The target is an ACT domain-containing protein from Paludibaculum.

Target sequence: MAEIVTYFSLTVANKPGEGAKLLTSLKDAGINMLAFWGYPVKGKKAQLDIAPTDPKAFTKAAKKLGLEVSAKQSSLYVAGADQPGTVAESLAKLAAAGISVRAAQALSTGDGKFAVLIQVADDDVKKAKKALK

Starting minibinder sequence: SALSWEEVLEESREVMEFFGLDPDGPLLIVSAPLPEGEEVDLEELERLLRRARRESGPDRIVVVTLRSS

The two are predicted to dock like this:
């Protein structure tokens, strides 16, 4: 069953260690995270996405640290046994509902468990959750 | 158009360096951009995940990111 997870985006310099520095600052401020991911974007910058366990605590800490963060966003979280075709099944359900996927992260632990985070347009989040039931 | 594995590995190294991760450590990040305007193909995401799992062995946590640019 899919769950809705809140995340926020930051744009930072794309330098070795810069992501680690940022995540450490948040950890030192007592922020727990469900997930994070990052990738390069134009202008020698990187986008860092963070799904905190407590979004209100995160935004308070980010403000205190002087970080510019996006408005809150929603993604879909699906977890289960790591089986061939599990991600493709989620694709089929979203495609059948006419939902475009902007980004996805799949995690495999190697011990037979997986998780995937799926980013869709804000207007599609509720429909996507229903489609992934 | 299909992603080349070499392009995927290049971005992945950059992402791992951004997070300060050891390339031989317990966490492997594989990151792949799509050409501008293309939507994420979750079947391709699954293929990347399976390839990354196969090449990393059973002991590593593998994260694969596929995103529209």

All structures and binding effects described here are predicted by computation, and none is measured experimentally.

## Mutant 1: P33A/S68P

The binder mutant P33A/S68P is predicted to bind better than the starting design. Position 33, in the first strand, has no stable target contact as either residue. Near the C terminus, proline at 68 trades serine's backbone hydrogen bond with target R102 for packing against target Y39. Binder L49 also gains target F114, while some contacts disappear, including the hydrogen bond from binder R67 to the backbone of target P40. Proline against an aromatic ring is a plausible source of the gain, but neither mutation is tested alone. Both are carried forward in the template, the best design so far, from which each new mutant is made.

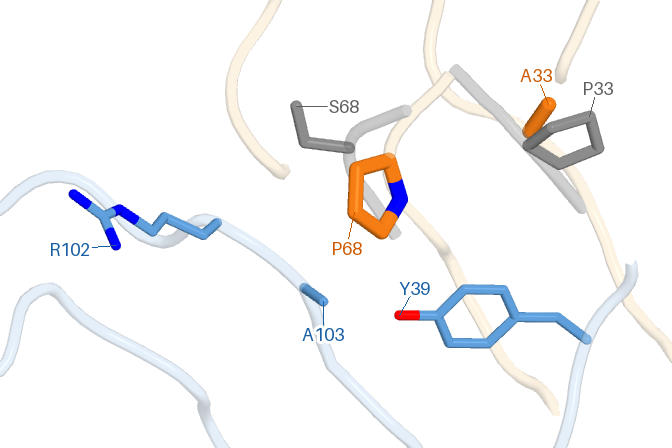
Binder mutations S68P and P33A are shown with target Y39, R102 and A103, with old side chains in gray, new ones in orange and target residues in blue. These views use one predicted model apiece and draw its polar contacts as dashes; the text goes by what most predictions agree on, which may be fewer bonds.

## Mutant 2: L45F

With L45F, predicted affinity rises. Leucine at this position in the binder's second helix touches only target A106, whereas phenylalanine also reaches V87, L91, A104 and Q105. The larger ring probably fills a mostly hydrophobic space between a target helix and strand that leucine leaves partly empty. Binder V40 and L42 add contacts with target A104 and A88, respectively, although they lose R102 and V87. L45F joins the template.

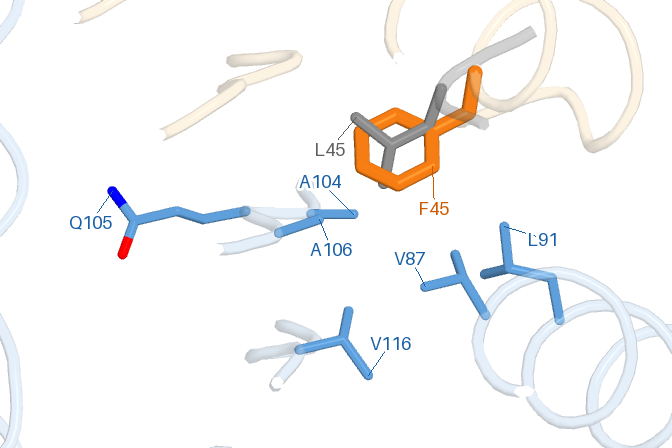
Binder mutation L45F is shown with target V87, L91, A104, Q105, A106 and V116.

## Mutant 3: E11V

Predicted affinity falls with E11V. Glutamate and valine at this first-helix position both rest against target P40, and the only loss lies elsewhere, between binder V40 and target A104. The contacts offer little explanation, though valine's weaker preference for helices may contribute. The template keeps E11.

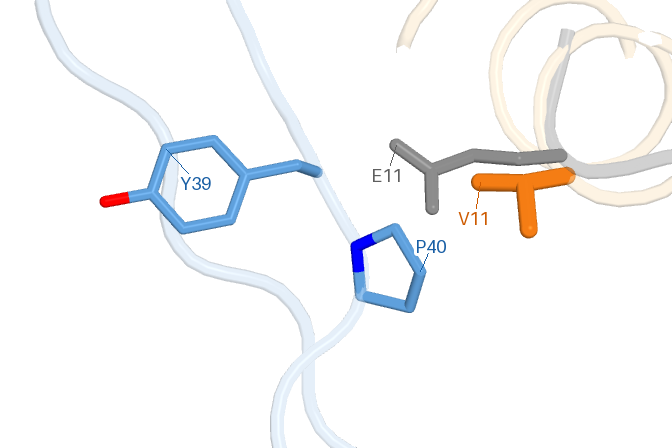
Binder mutation E11V is shown with target Y39 and P40.

## Mutant 4: F19K/R67K

F19K/R67K is predicted to bind far worse than the template. Before mutation, binder F19 in the first helix sits among target G19, L23, F36, W37, G38 and L48, and binder R67 in the second strand lies against target Y39. The mutant cannot be placed reliably on the target, so its contacts are unknown. Putting a charge into the hydrophobic site occupied by F19 seems a likelier cause than the conservative change at 67, but the effects are not separated. Neither mutation is kept.

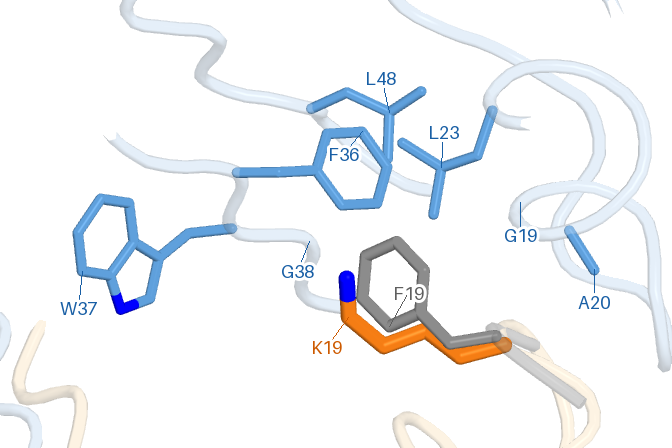
Binder mutation F19K is shown with target G19, A20, L23, F36, W37, G38 and L48.

## Mutant 5: E39D

E39D leaves predicted affinity about the same. In this binder loop, aspartate both touches and hydrogen-bonds to target S100, as glutamate does, which suggests that either side-chain length can serve this polar contact. The template retains E39.

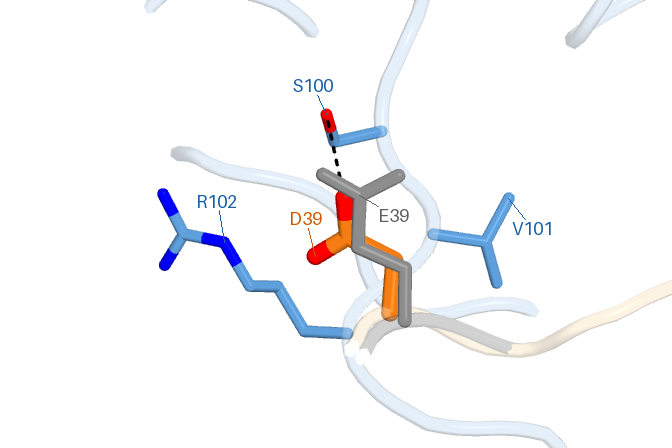
Binder mutation E39D is shown with target S100, V101 and R102.

## Mutant 6: V40I/R67F

Predicted affinity is much lower for V40I/R67F. Isoleucine at loop position 40 still touches target V101 and A103, but loses A104 and the backbone hydrogen bond with V101. Phenylalanine at 67 keeps target Y39 and extends to P40. Meanwhile, binder E11 and E14 lose contact with that proline, and E14 no longer hydrogen-bonds to target N14. The added bulk may disturb both the loop and the first helix, with each mutation's share unknown. The template is unchanged.

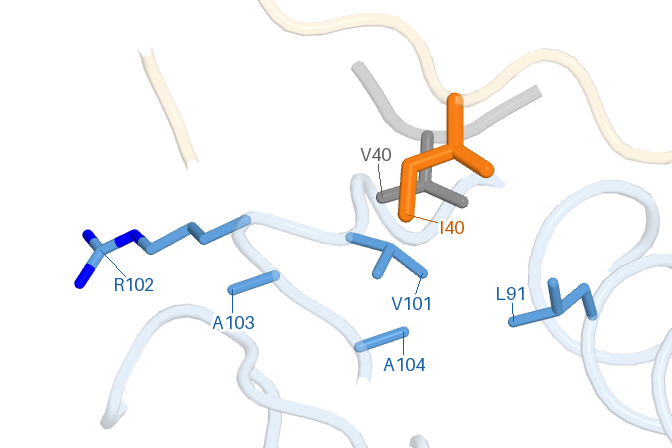
Binder mutation V40I is shown with target L91, V101, R102, A103 and A104.

## Mutant 7: I61V

The I61V mutant is predicted to bind about as well as the template. Valine at this second-strand position preserves isoleucine's contact with target L107 and adds T109. Both are β-branched residues suited to strands, and isoleucine's extra carbon appears to contribute little here. I61 stays in the template.

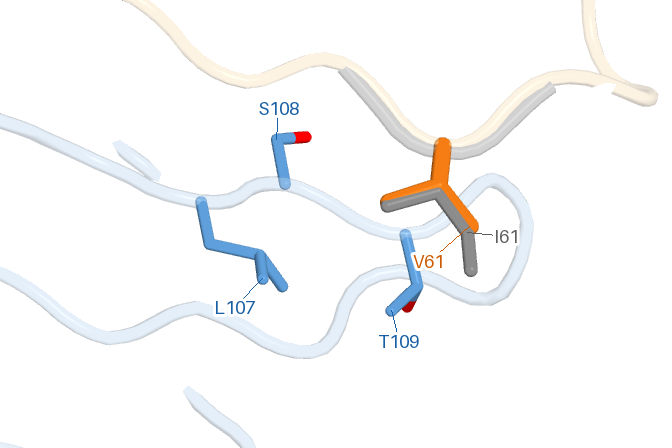
Binder mutation I61V is shown with target L107, S108 and T109.

## Mutant 8: V15N/R67Y

With V15N/R67Y, predicted affinity falls. In the first helix, valine's packing against target G38 gives way to a hydrogen bond from asparagine to the G38 backbone, which may not repay the cost of removing water from the amide. Tyrosine at 67 touches target P40 as well as Y39. As in the mutant containing R67F, binder E11 and E14 lose target P40, and E14 loses its hydrogen bond to target N14. The recurrence suggests that an aromatic ring at 67 competes with the first helix for this surface. Both mutations are dropped.

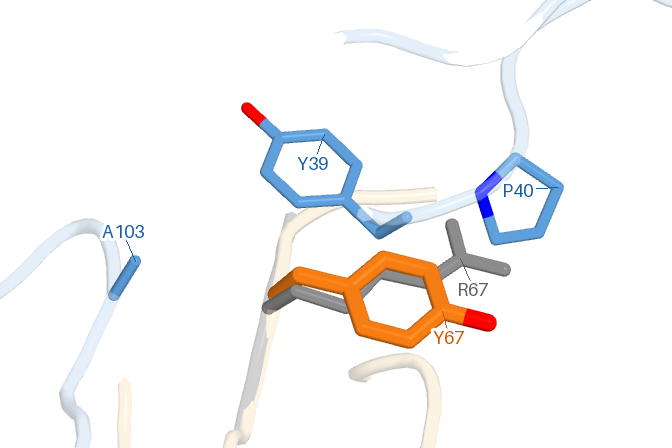
Binder mutation R67Y is shown with target Y39, P40 and A103.

## Mutant 9: R67E

R67E alone is predicted to bind worse. Glutamate maintains the contact with target Y39, while elsewhere binder P68 gains Y39 and binder L49 loses target F114. Arginine's long side chain and flat, positively charged end may suit the tyrosine ring better than a carboxylate does, although the contacts do not establish this. The template keeps R67.

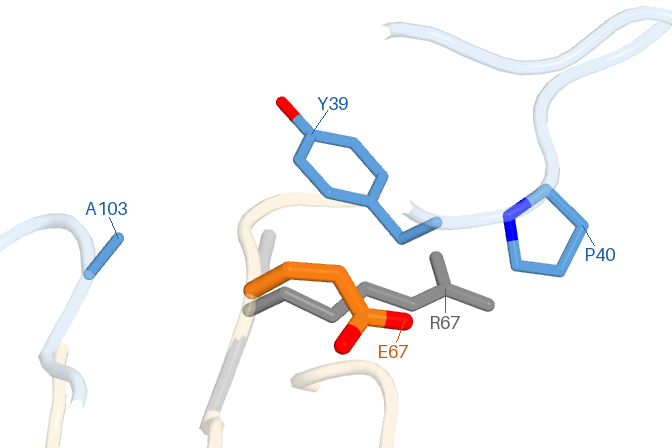
Binder mutation R67E is shown with target Y39, P40 and A103.

## Mutant 10: V15I/F19H

Predicted affinity falls sharply with V15I/F19H. Isoleucine at 15 shifts from target G38 to Y39 and P40. Histidine at 19 retains only target F36, giving up G19, L23, W37, G38 and L48, and neighboring binder F18 loses its backbone hydrogen bond with target A20. The smaller, more polar ring probably fills this hydrophobic site poorly, in line with the mutant containing F19K, though V15I may also contribute. Neither mutation is carried forward.

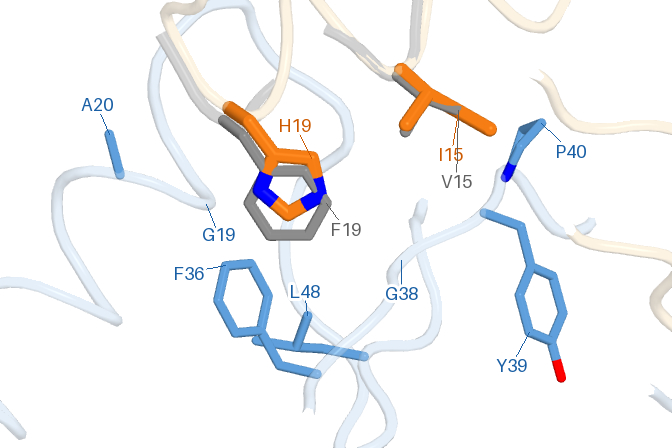
Binder mutations F19H and V15I are shown with target G19, A20, F36, G38, Y39, P40 and L48.

## Mutant 11: E14R/F45L

E14R/F45L has lower predicted affinity than the template. Glutamate at 14, in the first helix, hydrogen-bonds to target N14 and touches P40, whereas arginine finds no lasting partner. Returning position 45 to leucine shrinks its footprint to target A106, undoing the packing gained in mutant 2. Both losses plausibly matter, and a new salt bridge between binder R50 and target D82 is apparently not enough to offset them. The template stands.

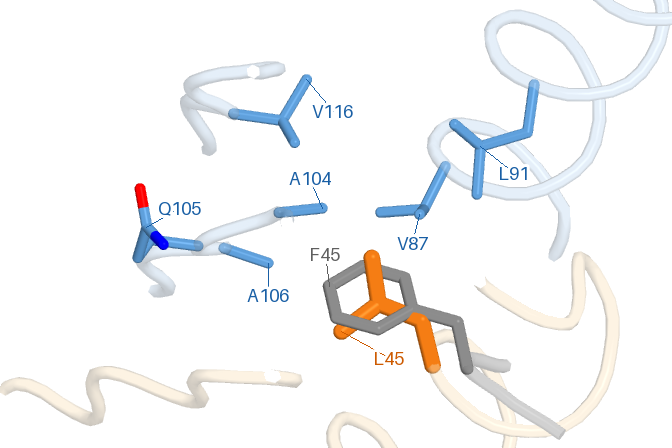
Binder mutation F45L is shown with target V87, L91, A104, Q105, A106 and V116.

## Mutant 12: R53H/V62A

The R53H/V62A mutant is predicted to bind worse. Arginine at 53, in the second helix, hydrogen-bonds to the backbone of target S108 and T109, but the shorter histidine makes no persistent contact. In the second strand, alanine at 62 loses valine's backbone pairing with target S108 and only grazes A106, L107 and S108. Binder I61 also loses target L107. Alanine favors strands less than valine does, so the pair may loosen this end of the interface through both helix and strand. Neither is retained.

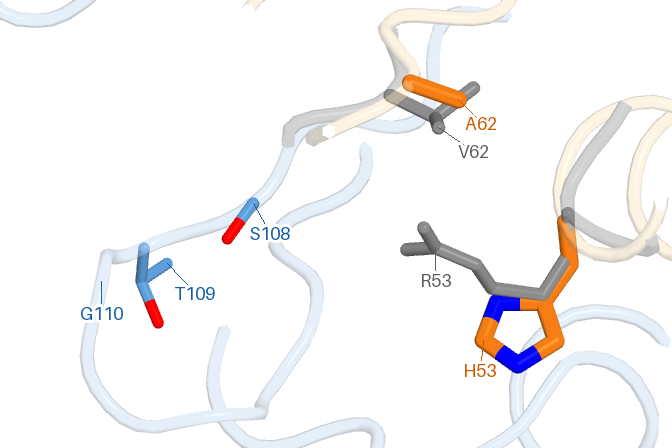
Binder mutations V62A and R53H are shown with target S108, T109 and G110.

## Mutant 13: E39P/F45L

For E39P/F45L, predicted affinity is lower. Proline at 39 has no polar side-chain group and loses both the hydrogen bond and the packing with target S100. Leucine at 45 touches target V87 and A106 but no longer reaches L91, A104 or Q105. The salt bridge from binder R50 to target D82 reappears. Because mutant 2 already favors phenylalanine at 45, the reversion could explain the result, leaving the cost of proline uncertain. The template keeps E39 and F45.

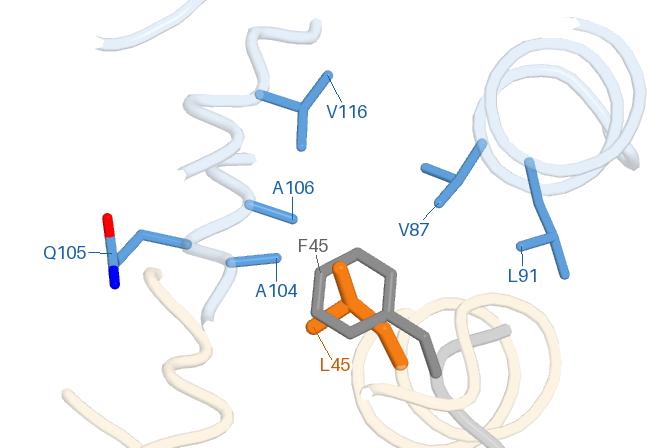
Binder mutation F45L is shown with target V87, L91, A104, Q105, A106 and V116.

## Mutant 14: E17R/F45Y

Predicted affinity falls when E17R/F45Y is introduced. Arginine at 17, in the first helix, keeps the backbone hydrogen bond with target G17 and adds contact with P16. Tyrosine at 45 retains target V87, L91, A104 and A106, loses Q105 and hydrogen-bonds to the A106 backbone. These contacts do not readily explain the decline. Burying a hydroxyl may cost more than its hydrogen bond returns, or the charge reversal at 17 may be unfavorable. Both mutations are discarded.

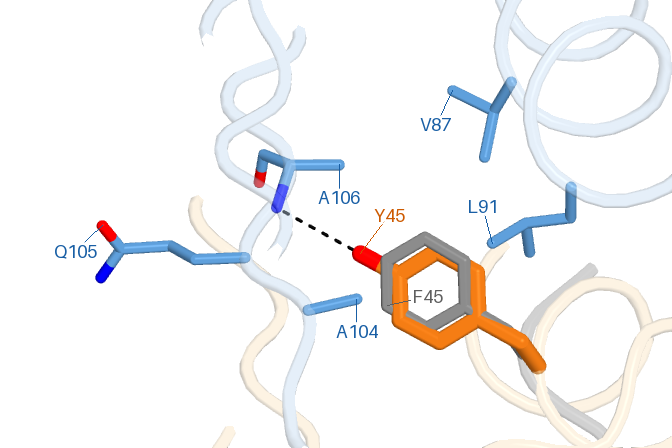
Binder mutation F45Y is shown with target V87, L91, A104, Q105 and A106.

## Mutant 15: E14G/V40I

E14G/V40I is predicted to bind worse than the template. Glycine at 14 loses the hydrogen bond to target N14 and the contact with P40, and may also destabilize the helix. Isoleucine at 40 again touches target V101 and A103 while losing A104 and the backbone bond with V101. This repeat of mutant 6 suggests that the larger side chain shifts the loop, though its effect on predicted affinity is not isolated. The template is unchanged.

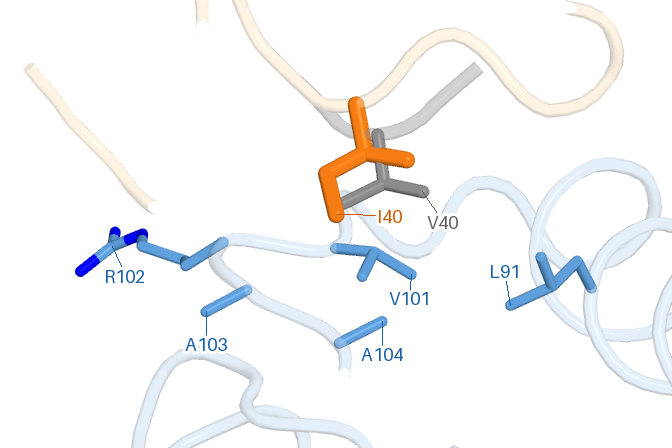
Binder mutation V40I is shown with target L91, V101, R102, A103 and A104.

## Mutant 16: R53F/V63L

With R53F/V63L, predicted affinity rises sharply. Phenylalanine at 53 gives up arginine's hydrogen bonds to the backbone of target S108 and T109 and instead lies against P84 and F114. Leucine at 63, in the second strand, keeps target L107 and exchanges Q105 for W37. Contacts shift along the second helix as well: binder L42, E46 and L49 gain target A92, P84 and V87, respectively, while L42 loses target A88 and F45 loses target A106.

Both mutations replace polar partners with hydrophobic ones, so greater burial of nonpolar surface is a reasonable explanation, although neither can be credited alone. The pair enters the template.

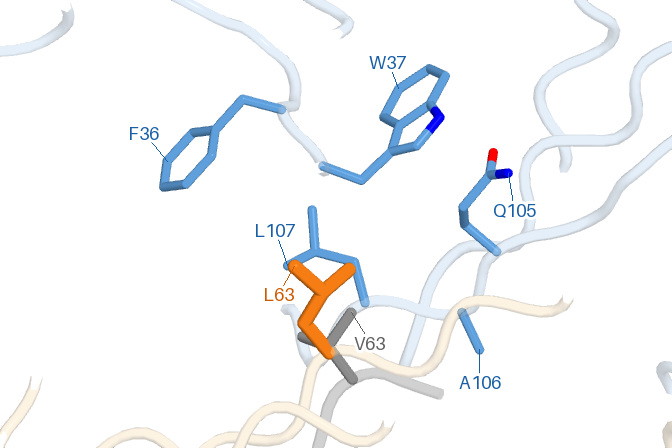
Binder mutation V63L is shown with target F36, W37, Q105, A106 and L107.

## Mutant 17: R67N

Relative to the updated template, predicted affinity is lower with R67N. Asparagine still touches target Y39, but binder L63 loses its contact with target W37. Since a neutral replacement is unfavorable as well as an acidic one, the common cause may be the loss of arginine's reach or positive charge. R67 is retained.

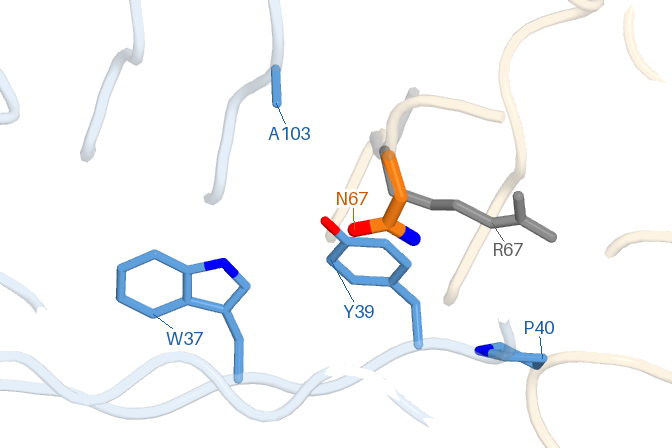
Binder mutation R67N is shown with target W37, Y39, P40 and A103.

## Mutant 18: F18I/I61L

Predicted affinity is essentially unchanged by F18I/I61L. Isoleucine at 18, in the first helix, still touches target N14 but loses phenylalanine's packing against V12, E18, G19 and A46. Its backbone hydrogen bonds with target G17, E18, G19 and A20 all persist. Leucine at 61 rests against target S108, as isoleucine does in this template. Position 18 may therefore act mainly through its backbone, unless the mutations offset each other. Neither is adopted.

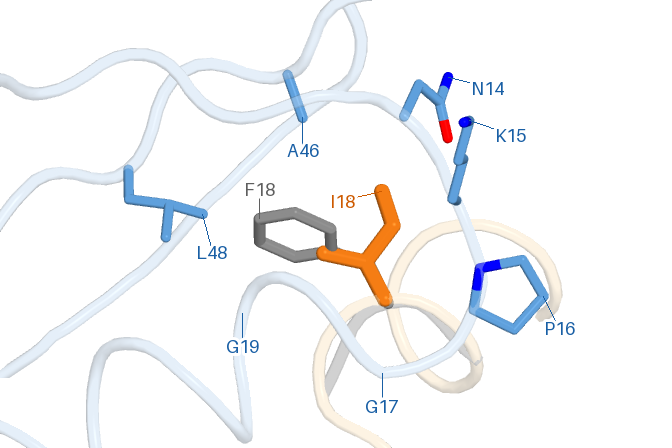
Binder mutation F18I is shown with target N14, K15, P16, G17, G19, A46 and L48.

## Final design and target preferences

The best design overall is mutant 16, which carries P33A/L45F/R53F/V63L/S68P and is predicted to bind far better than the starting design, with a confidently modelled interface.

Final minibinder sequence: SALSWEEVLEESREVMEFFGLDPDGPLLIVSAALPEGEEVDLEEFERLLRRAFRESGPDRIVLVTLRPS

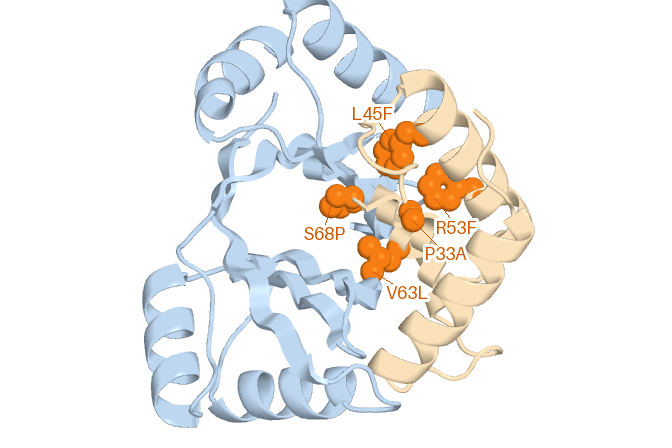
The final complex is shown with the target in pale blue, the binder in pale orange and side chains that differ from the start as orange spheres.

The predictions favor large hydrophobic side chains on the target's nonpolar patches. Binder F19 occupies the site lined by target L23, F36, W37 and L48, and binder F45 spans target V87, L91 and A104. Binder F53 and L63, favored as a pair, cover target P84 and F114, and target W37 and L107, respectively. Of these, only F45 is supported by a single mutation.

They also favor intact backbone hydrogen bonds. Binder V62, V64 and L66 pair with target S108, A106 and A104, binder V40 pairs with target V101, and binder positions 17 and 18 meet target G17 to A20. Valine preserves these bonds at 40 and 62. Around this core, the favored binder residues are glutamate at 14 for target N14, glutamate or aspartate at 39 for target S100, and arginine at 67, probably with proline at 68, for target Y39. Binder positions 18 and 61 appear to tolerate the aliphatic replacements tried.

The predictions argue against valine at binder position 11, leucine at 45, and glutamate or asparagine at 67. On the less direct evidence of double mutants, they also disfavor polar or charged residues at 19, isoleucine at 40, alanine at 62, aromatic rings at 67 and the loss of E14. Overall, they favor filling hydrophobic sites and preserving backbone pairing over adding a hydrogen bond or salt bridge at the expense of packing.